The target is the ATP-dependent Clp protease adapter protein ClpS, from the Terrabacteria group.

Target sequence: MSTDVLERRSPENATIRKPAPRYKVLLHNDDYNSMEYVVQSLMQTVAGMTQPQAVDIMMEAHTNGLALVITCVQEHAEFYSETLNNLGLISTIEPDE

Starting nanobody, numbered sequentially rather than by an antibody scheme: QVQLQESGGGLVQAGGSLRLSCAKSGRSSSTYDMGWFRQAPGKEREFVAAIYEFVDSANYADSVKGRFTILRDKGMNTAYLQMNSLEPEDTAVYYCAASGGWSFRERSIDFWGQGTQVTVSS

Co-folded model of the target and the binder:
């Protein structure tokens, strides 16, 4: 007979944390990249982005000049935007609200 | 290089139809979307229609929606503009255009055809 009892640790005490600032990653239309290249670049840059999602973003930027790619914490937004620009796309970030 | 040759222009009565063709020739490894612009006398050249291979869809200027249809053969060598219910305001030189860029704005066009005249009489 085992006297050992499995105990579970419950996280009871919440630590008050400041939410990290959120930033929008934006994609702008351009005159030089192909639609396929834009879609592939979005999928390579944003983990988990599906082709239908990337097509929708690309088509919004094509139609309206500008599209939201993702909203995330500033460090990630800077990484995504820098990566897109290094691939030859036009990307900016701005604070969410 | 890529060359574009339009055909099918002419004189037609209002309410009539015409079908423009644009043959693309030359050697290129790049994929080009195709479309049409037009220029009426004394006016700026304006977008009419484009067909985008990657998304398999087309866009139209508001003034031609429901009347014009852009088509492209599977070989990607020829684009067509079927123009129905023609109005005198459709009178213009029609230019075939090809672009590798996704904006398909006039400044993004890589190759232009020489143009074909369409005249719609009342």
């Amino acid at each position: 007979m085992s006297t050992d009892v499995l105990e579970r640790r419950s996280p009871e005490n919440a630590t008050i944390r400041k939410p990290a600032p959120r930033y929008k990653v934006l994609l702008h239309n351009d005159d030089y990249n192909s639609m396929e290249y834009v879609v592939q670049s979005l999928m390579q840059t944003v983990a988990g982005m599906t082709q239908p999602q990337a097509v929708d973003i690309m088509m919004e930027a094509h139609t309206n000049g500008l599209a939201l790619v993702i909203t995330c914490v500033q460090e990630h937004a800077e990484f995504y935007s820098e990566t897109l620009n290094n691939l030859g796309l036009i990307s900016t970030i701005e604070p969410d609200e | 290089q890529v060359q574009l040759q339009e055909s099918g222009g002419g004189l037609v009565q209002a309410g009539g139809s015409l079908r423009l063709s644009c043959a693309k020739s030359g050697r290129s490894s790049s994929t080009y979307d195709m479309g049409w612009f037009r220029q009426a006398p004394g006016k700026e050249r304006e977008f009419v229609a484009a067909i985008y291979e990657f998304v398999d869809s087309a866009n139209y200027a508001d003034s031609v929606k429901g009347r014009f249809t852009i088509l492209r053969d599977k070989g990607m060598n020829t684009a067509y503009l079927q123009m129905n219910s023609l109005e005198p305001e459709d009178t213009a030189v029609y230019y075939c255009a090809a672009s590798g860029g996704w904006s398909f704005r006039e400044r993004s066009i890589d190759f232009w055809g020489q143009g074909t005249q369409v005249t719609v009489s009342s």

Every structure and binding outcome described here was computed, and none was measured.

## Round 1: E106P/D110Q

The double swap E106P/D110Q replaced two acidic residues in the binder's CDR3, neither of which made steady contact with the target. Per the model, binding moved upward relative to the starting design, and this variant became the reference.

The new residues made no steady contact either. Proline may have stiffened the loop, or shedding negative charge may have eased the approach to the target's D30 and D31, but neither swap could be credited separately.

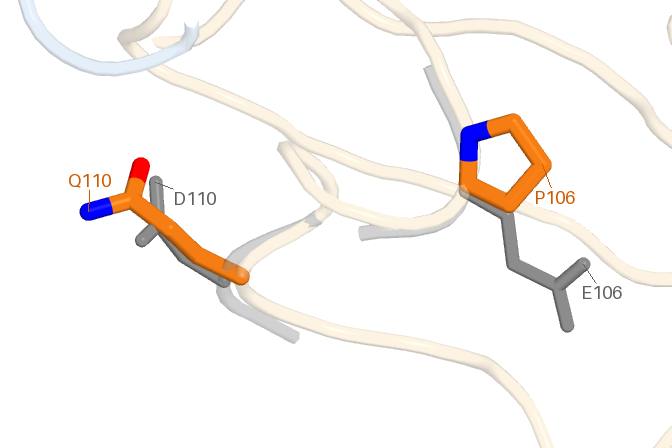
E106P/D110Q, with no target residue close enough to draw; close-ups show old side chains in gray, new ones in orange and target residues in blue. Here and below, any dashes link polar atoms that lie close in one sampled model; the text counts only contacts that most of the models share.

## Round 2: E53S

E53S shortened a CDR2 glutamate that had no steady target contact. The predicted binding outlook was strongly negative, and the reference stood.

S53 also stayed off the target, while the binder's neighboring Y52 gained packing against target M59. The contacts did not explain the loss.

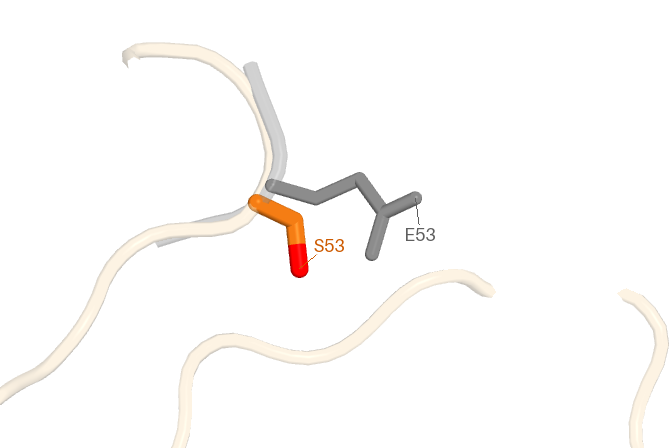
E53S, with no target residue near enough to show.

## Round 3: G100I/W102Y

G100I/W102Y changed two CDR3 positions. G100 only grazed target Y32, N33 and S34. W102 nestled among target L27, H28, N29, D30, N33, M35, V38, M58, A61 and H62, hydrogen bonding to D30 and, through its own backbone, to N33 and H62. Carrying both swaps, the modelled complex appeared far less stable than the reference, and the pair was dropped.

The binder could no longer be placed reliably. A smaller ring in the pocket or added bulk at position 100 could each have been responsible.

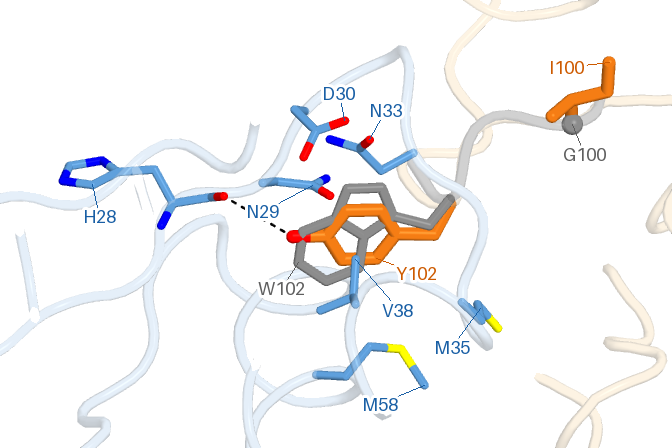
G100I/W102Y amid target H28, N29, D30, N33, M35, V38 and M58.

## Round 4: N59L

N59L put leucine in place of a CDR2 asparagine that brushed target H62. Predicted binding fell far below the reference, so asparagine stayed.

No dependable binding pose emerged. Leucine is close to asparagine in size but lacks its polar groups, suggesting that polarity mattered here.

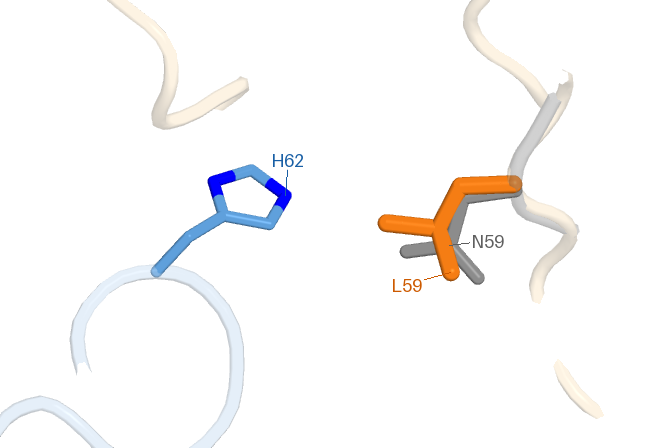
N59L beside target H62, with the variant laid onto the earlier design's pose.

## Round 5: S103F

S103F replaced a CDR3 serine that shared a backbone hydrogen bond with target D30 and both touched and hydrogen bonded to D31. The computed outlook for binding was negative, and the swap was discarded.

The pose shifted, and F103 lay against target M35, M58, M59 and H62. The binder's G101 gained a backbone hydrogen bond with M35, W102 reached S34, and R105 leaned on D31. However, Y52 lost its packing and hydrogen bond with H62, and W102 lost L27. The new hydrophobic contacts apparently did not repay the disruption.

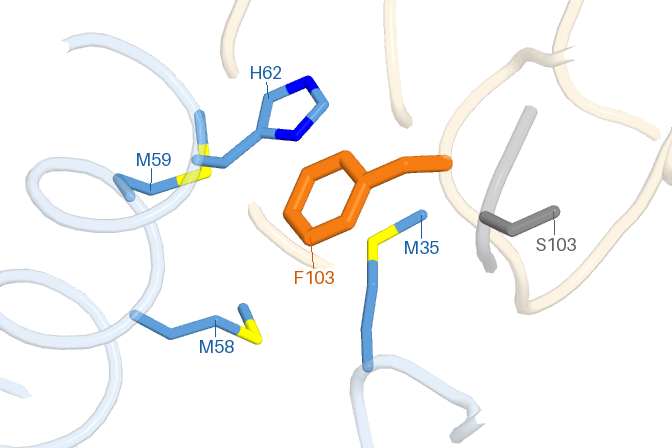
S103F with target M35, M58, M59 and H62, the old binder laid onto the new pose.

## Round 6: W102Y

W102Y, now alone, replaced the CDR3 tryptophan that reached target L27, M35, V38 and M58 and hydrogen bonded to D30. With tyrosine, the predicted complex looked much less stable, and the reference was kept.

The model found no convincing pose. This swap was therefore enough to account for round 3, leaving the effect of G100I unknown. Tyrosine probably could not reproduce the indole's shape or the placement of its hydrogen bond donor.

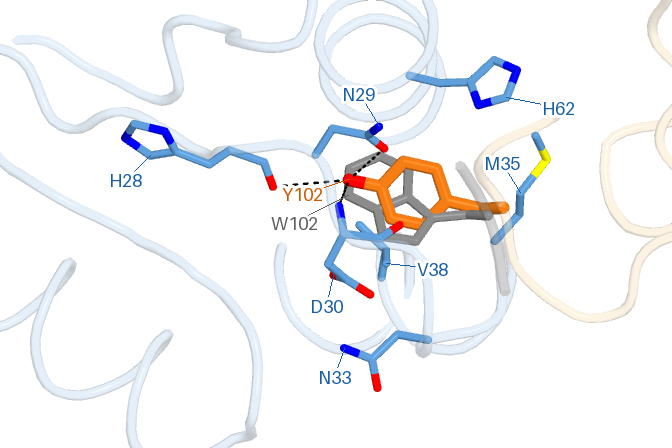
W102Y among target H28, N29, D30, N33, M35, V38 and H62.

## Round 7: E53W

E53W brought a large aromatic side chain to the CDR2 position where glutamate made no steady target contact. Modelled binding moved sharply downward, and E53 remained.

The binder's placement became uncertain. Since small and large replacements both fared badly, glutamate may have supported the loop's shape, although no target contact showed this.

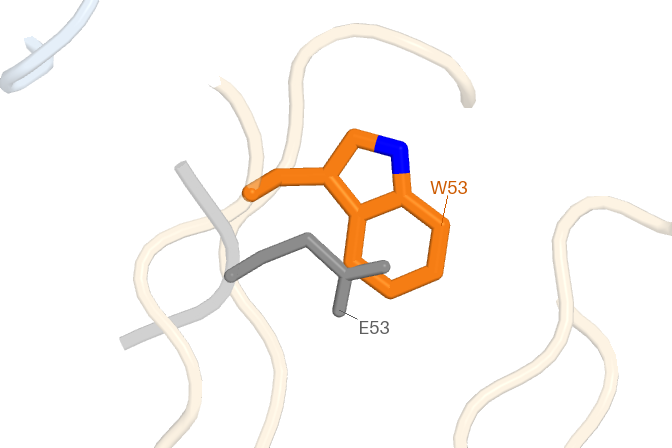
E53W, with no target residue within drawing range.

## Round 8: F54L

F54L changed a CDR2 phenylalanine that rested on M35, E36 and V39 of a target helix. Its predicted binding outlook was very poor, and it was not carried forward.

No reliable pose was obtained. Leucine preserved the hydrophobic character, so this surface probably needed the breadth of a flat ring.

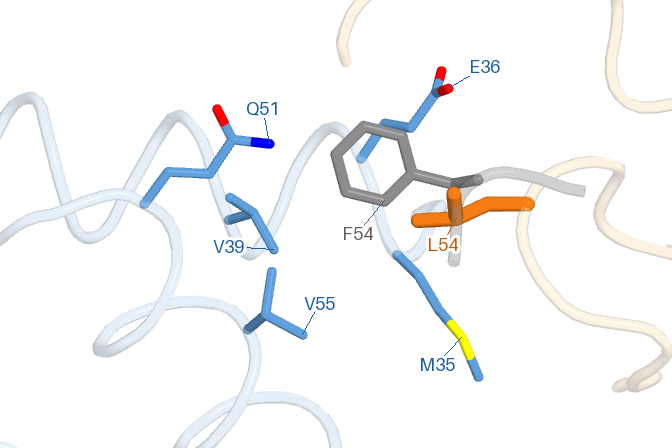
F54L near target M35, E36, V39, Q51 and V55.

## Round 9: W102Q

W102Q put a flexible, polar side chain where the binder's tryptophan filled the pocket between target D30, M35 and H62. The computed complex appeared far less stable than the reference, so tryptophan was retained.

Again the binder had no trustworthy placement. Glutamine can donate a hydrogen bond and tyrosine is aromatic, but neither property seemed sufficient without tryptophan's size and shape.

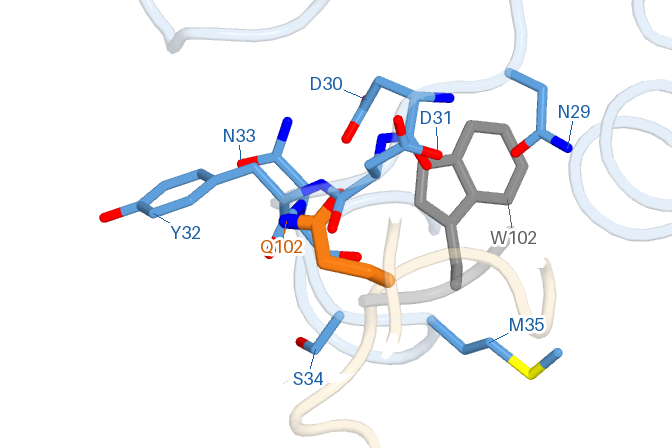
W102Q with target N29 through M35, the variant laid onto the earlier design's pose.

## Round 10: S103D

S103D added a negative charge at the CDR3 serine that hydrogen bonded to target D30 and D31. According to the model, binding dropped steeply, and the reference was unchanged.

The prediction did not settle on a credible pose. A carboxylate beside two target aspartates would likely be repelled. Like phenylalanine, it also lacked serine's small hydrogen bond donor.

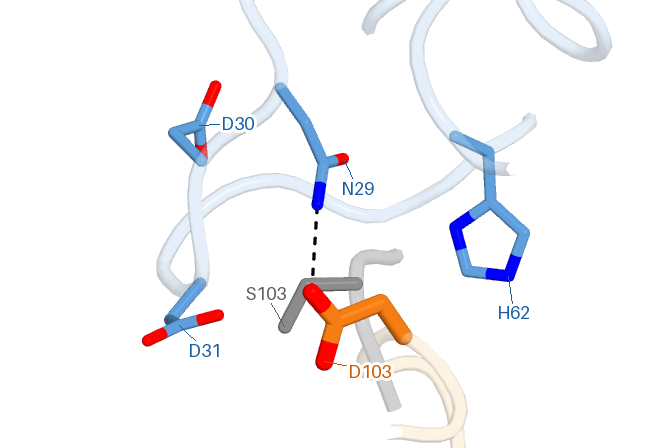
S103D near target N29, D30, D31 and H62.

## Round 11: R107Y

R107Y replaced a CDR3 arginine that formed a salt bridge with target D31. The outlook for binding was predicted to be strongly negative, and the swap was set aside.

No well-supported pose remained. The salt bridge was no longer possible, but the bulky, rigid ring may itself have fitted poorly here.

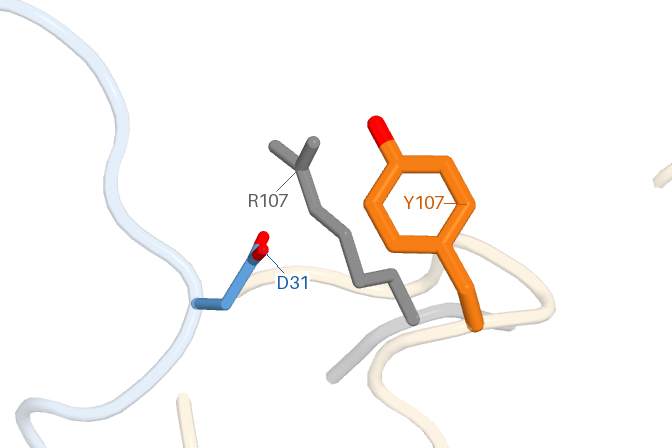
R107Y beside target D31.

## Round 12: S28T

S28T added a methyl group to a CDR1 serine with no steady target contact. Carrying it, the modelled complex appeared more stable than the reference, and the variant took over that role.

T28 did not engage the target either, so contacts offered no explanation. An indirect effect on loop shape was possible.

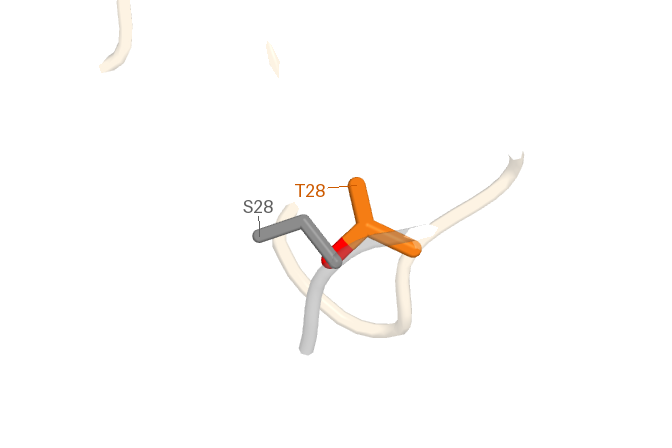
S28T, with no target residue close enough to appear.

## Round 13: V55I

V55I lengthened the binder's CDR2 valine, which in the reference leaned on target M59. Predicted binding moved downward, and valine was kept.

I55 touched the target's M35 and V55 as well as M59. Broader contact did not mean a better fit, perhaps because the extra carbon crowded an already snug spot.

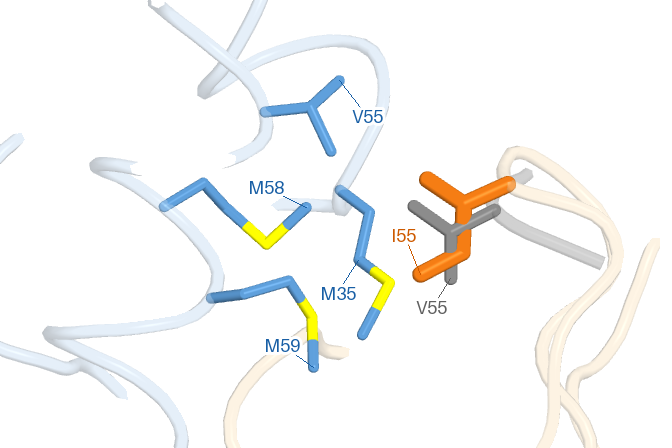
The binder's V55I against target M35, V55, M58 and M59.

## Round 14: R107T

R107T exchanged the CDR3 arginine, salt-bridged to target D31, for a short, neutral side chain. The computed binding outlook was positive, and this design became the reference.

T107 hydrogen bonded to D31, so the salt bridge had been dispensable. Set beside R107Y, this suggested that a compact donor suited the site better than either a long, flexible chain or a large ring.

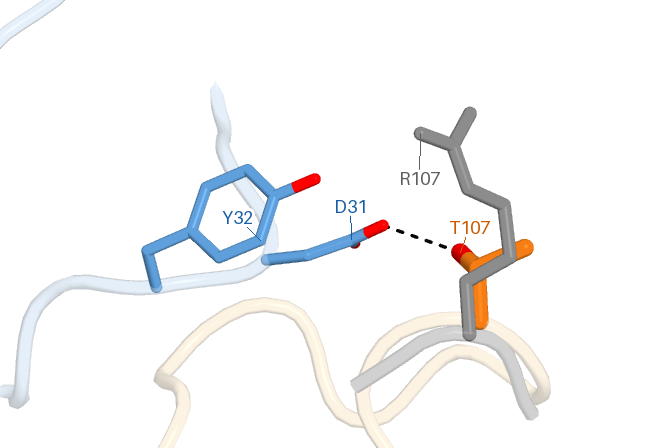
R107T near target D31 and Y32.

## Round 15: E53S

E53S was tried again, now alongside T28 and T107, with the binder's glutamate still making no steady target contact. The predicted complex appeared far less stable than the reference, and the swap was dropped.

Serine again stayed clear of the target. The preference for glutamate held in both backgrounds, still unexplained by contacts.

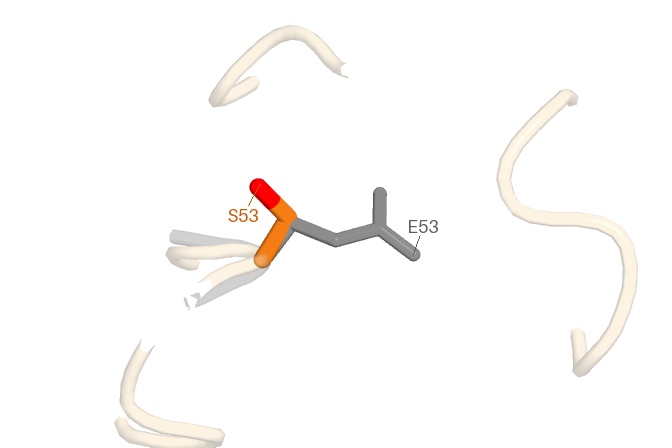
E53S in the updated binder, with no target residue near enough to draw.

## Round 16: G101R

G101R gave a long, positive side chain to a CDR3 glycine that only skimmed target D31, Y32 and N33. Per the model, binding rose, and the variant became the reference.

R101 lay against target D31 and Y32. The binder's W102 added contact with S34, and R105 with D31, while S103 lost its backbone-to-backbone hydrogen bond with D30. Arginine probably helped by covering more of this acidic loop with a complementary charge, though it formed no salt bridge.

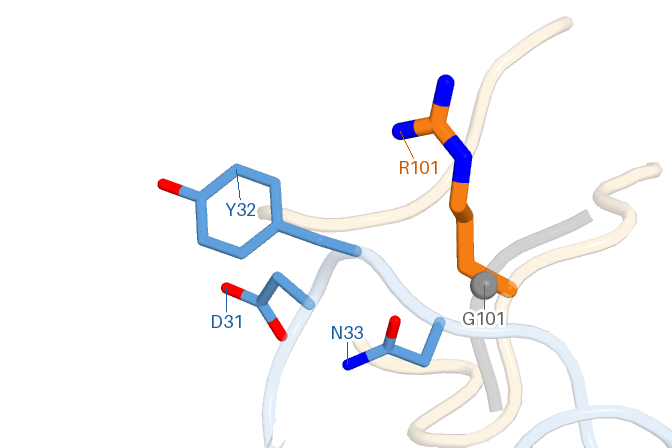
G101R with target D31, Y32 and N33.

## Round 17: G100L

G100L enlarged the preceding CDR3 glycine, which lightly touched target N33 and S34. The predicted binding outlook was unfavorable, so glycine stayed.

Leucine only grazed the same residues. The binder's Y52 gained packing on target M59, but N59 lost a hydrogen bond that it made to target H62 in the reference. The added bulk may have nudged the binder without supplying useful contact of its own.

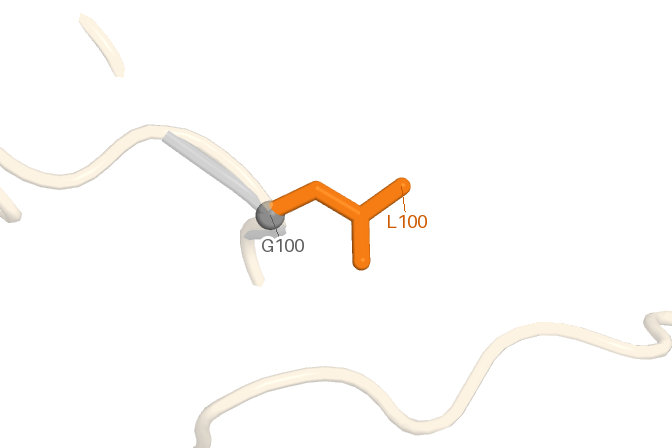
G100L, with no target residue drawn.

## Round 18: N59D

N59D made the CDR2 asparagine, hydrogen bonded to target H62, into its charged counterpart. The modelled complex appeared about as stable as the reference, which was retained.

D59 only brushed H62, so that hydrogen bond seemed to contribute little. Together with N59L, this pointed to a need for polarity rather than one particular bond.

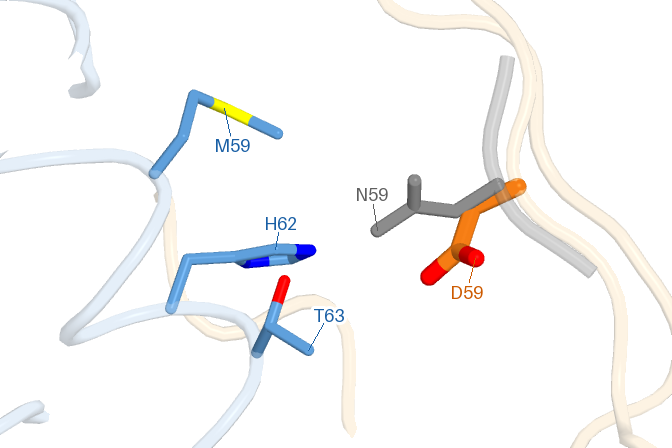
The binder's N59D near target M59, H62 and T63.

## What the predictions favor

The best design came from round 16 and carried S28T/G101R/E106P/R107T/D110Q. It had a confidently modelled interface and was predicted to bind far better than the starting nanobody.

Final sequence: QVQLQESGGGLVQAGGSLRLSCAKSGRTSSTYDMGWFRQAPGKEREFVAAIYEFVDSANYADSVKGRFTILRDKGMNTAYLQMNSLEPEDTAVYYCAASGRWSFRPTSIQFWGQGTQVTVSS

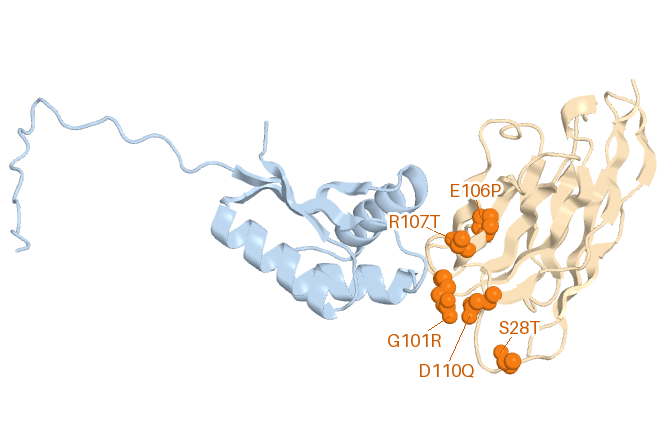
The final complex, with the target in pale blue, the binder in pale orange and the side chains that differ from the start as orange spheres.

Above all, the predictions favor tryptophan at binder position 102, filling the pocket lined by target L27, M35, V38, M58, A61 and H62 and hydrogen bonding to D30. CDR2 supports it on the target's helices, with Y52 on M35 and H62, the aromatic F54 on M35, E36 and V39, and the small V55 on M59.

Around the target's acidic D30 and D31, they favor small donors and positive side chains: S103 and T107 for hydrogen bonds, R101 for packing and R105 for a salt bridge. Binder position 59 appears to need a polar residue, either asparagine or aspartate. Away from the target, T28 and the P106/Q110 pair are favored, and E53 is best left alone.

The predictions argue against shrinking W102 or F54, enlarging the binder's G100 or V55, placing leucine at 59, introducing an acid at 103, or putting an aromatic ring at 103 or 107.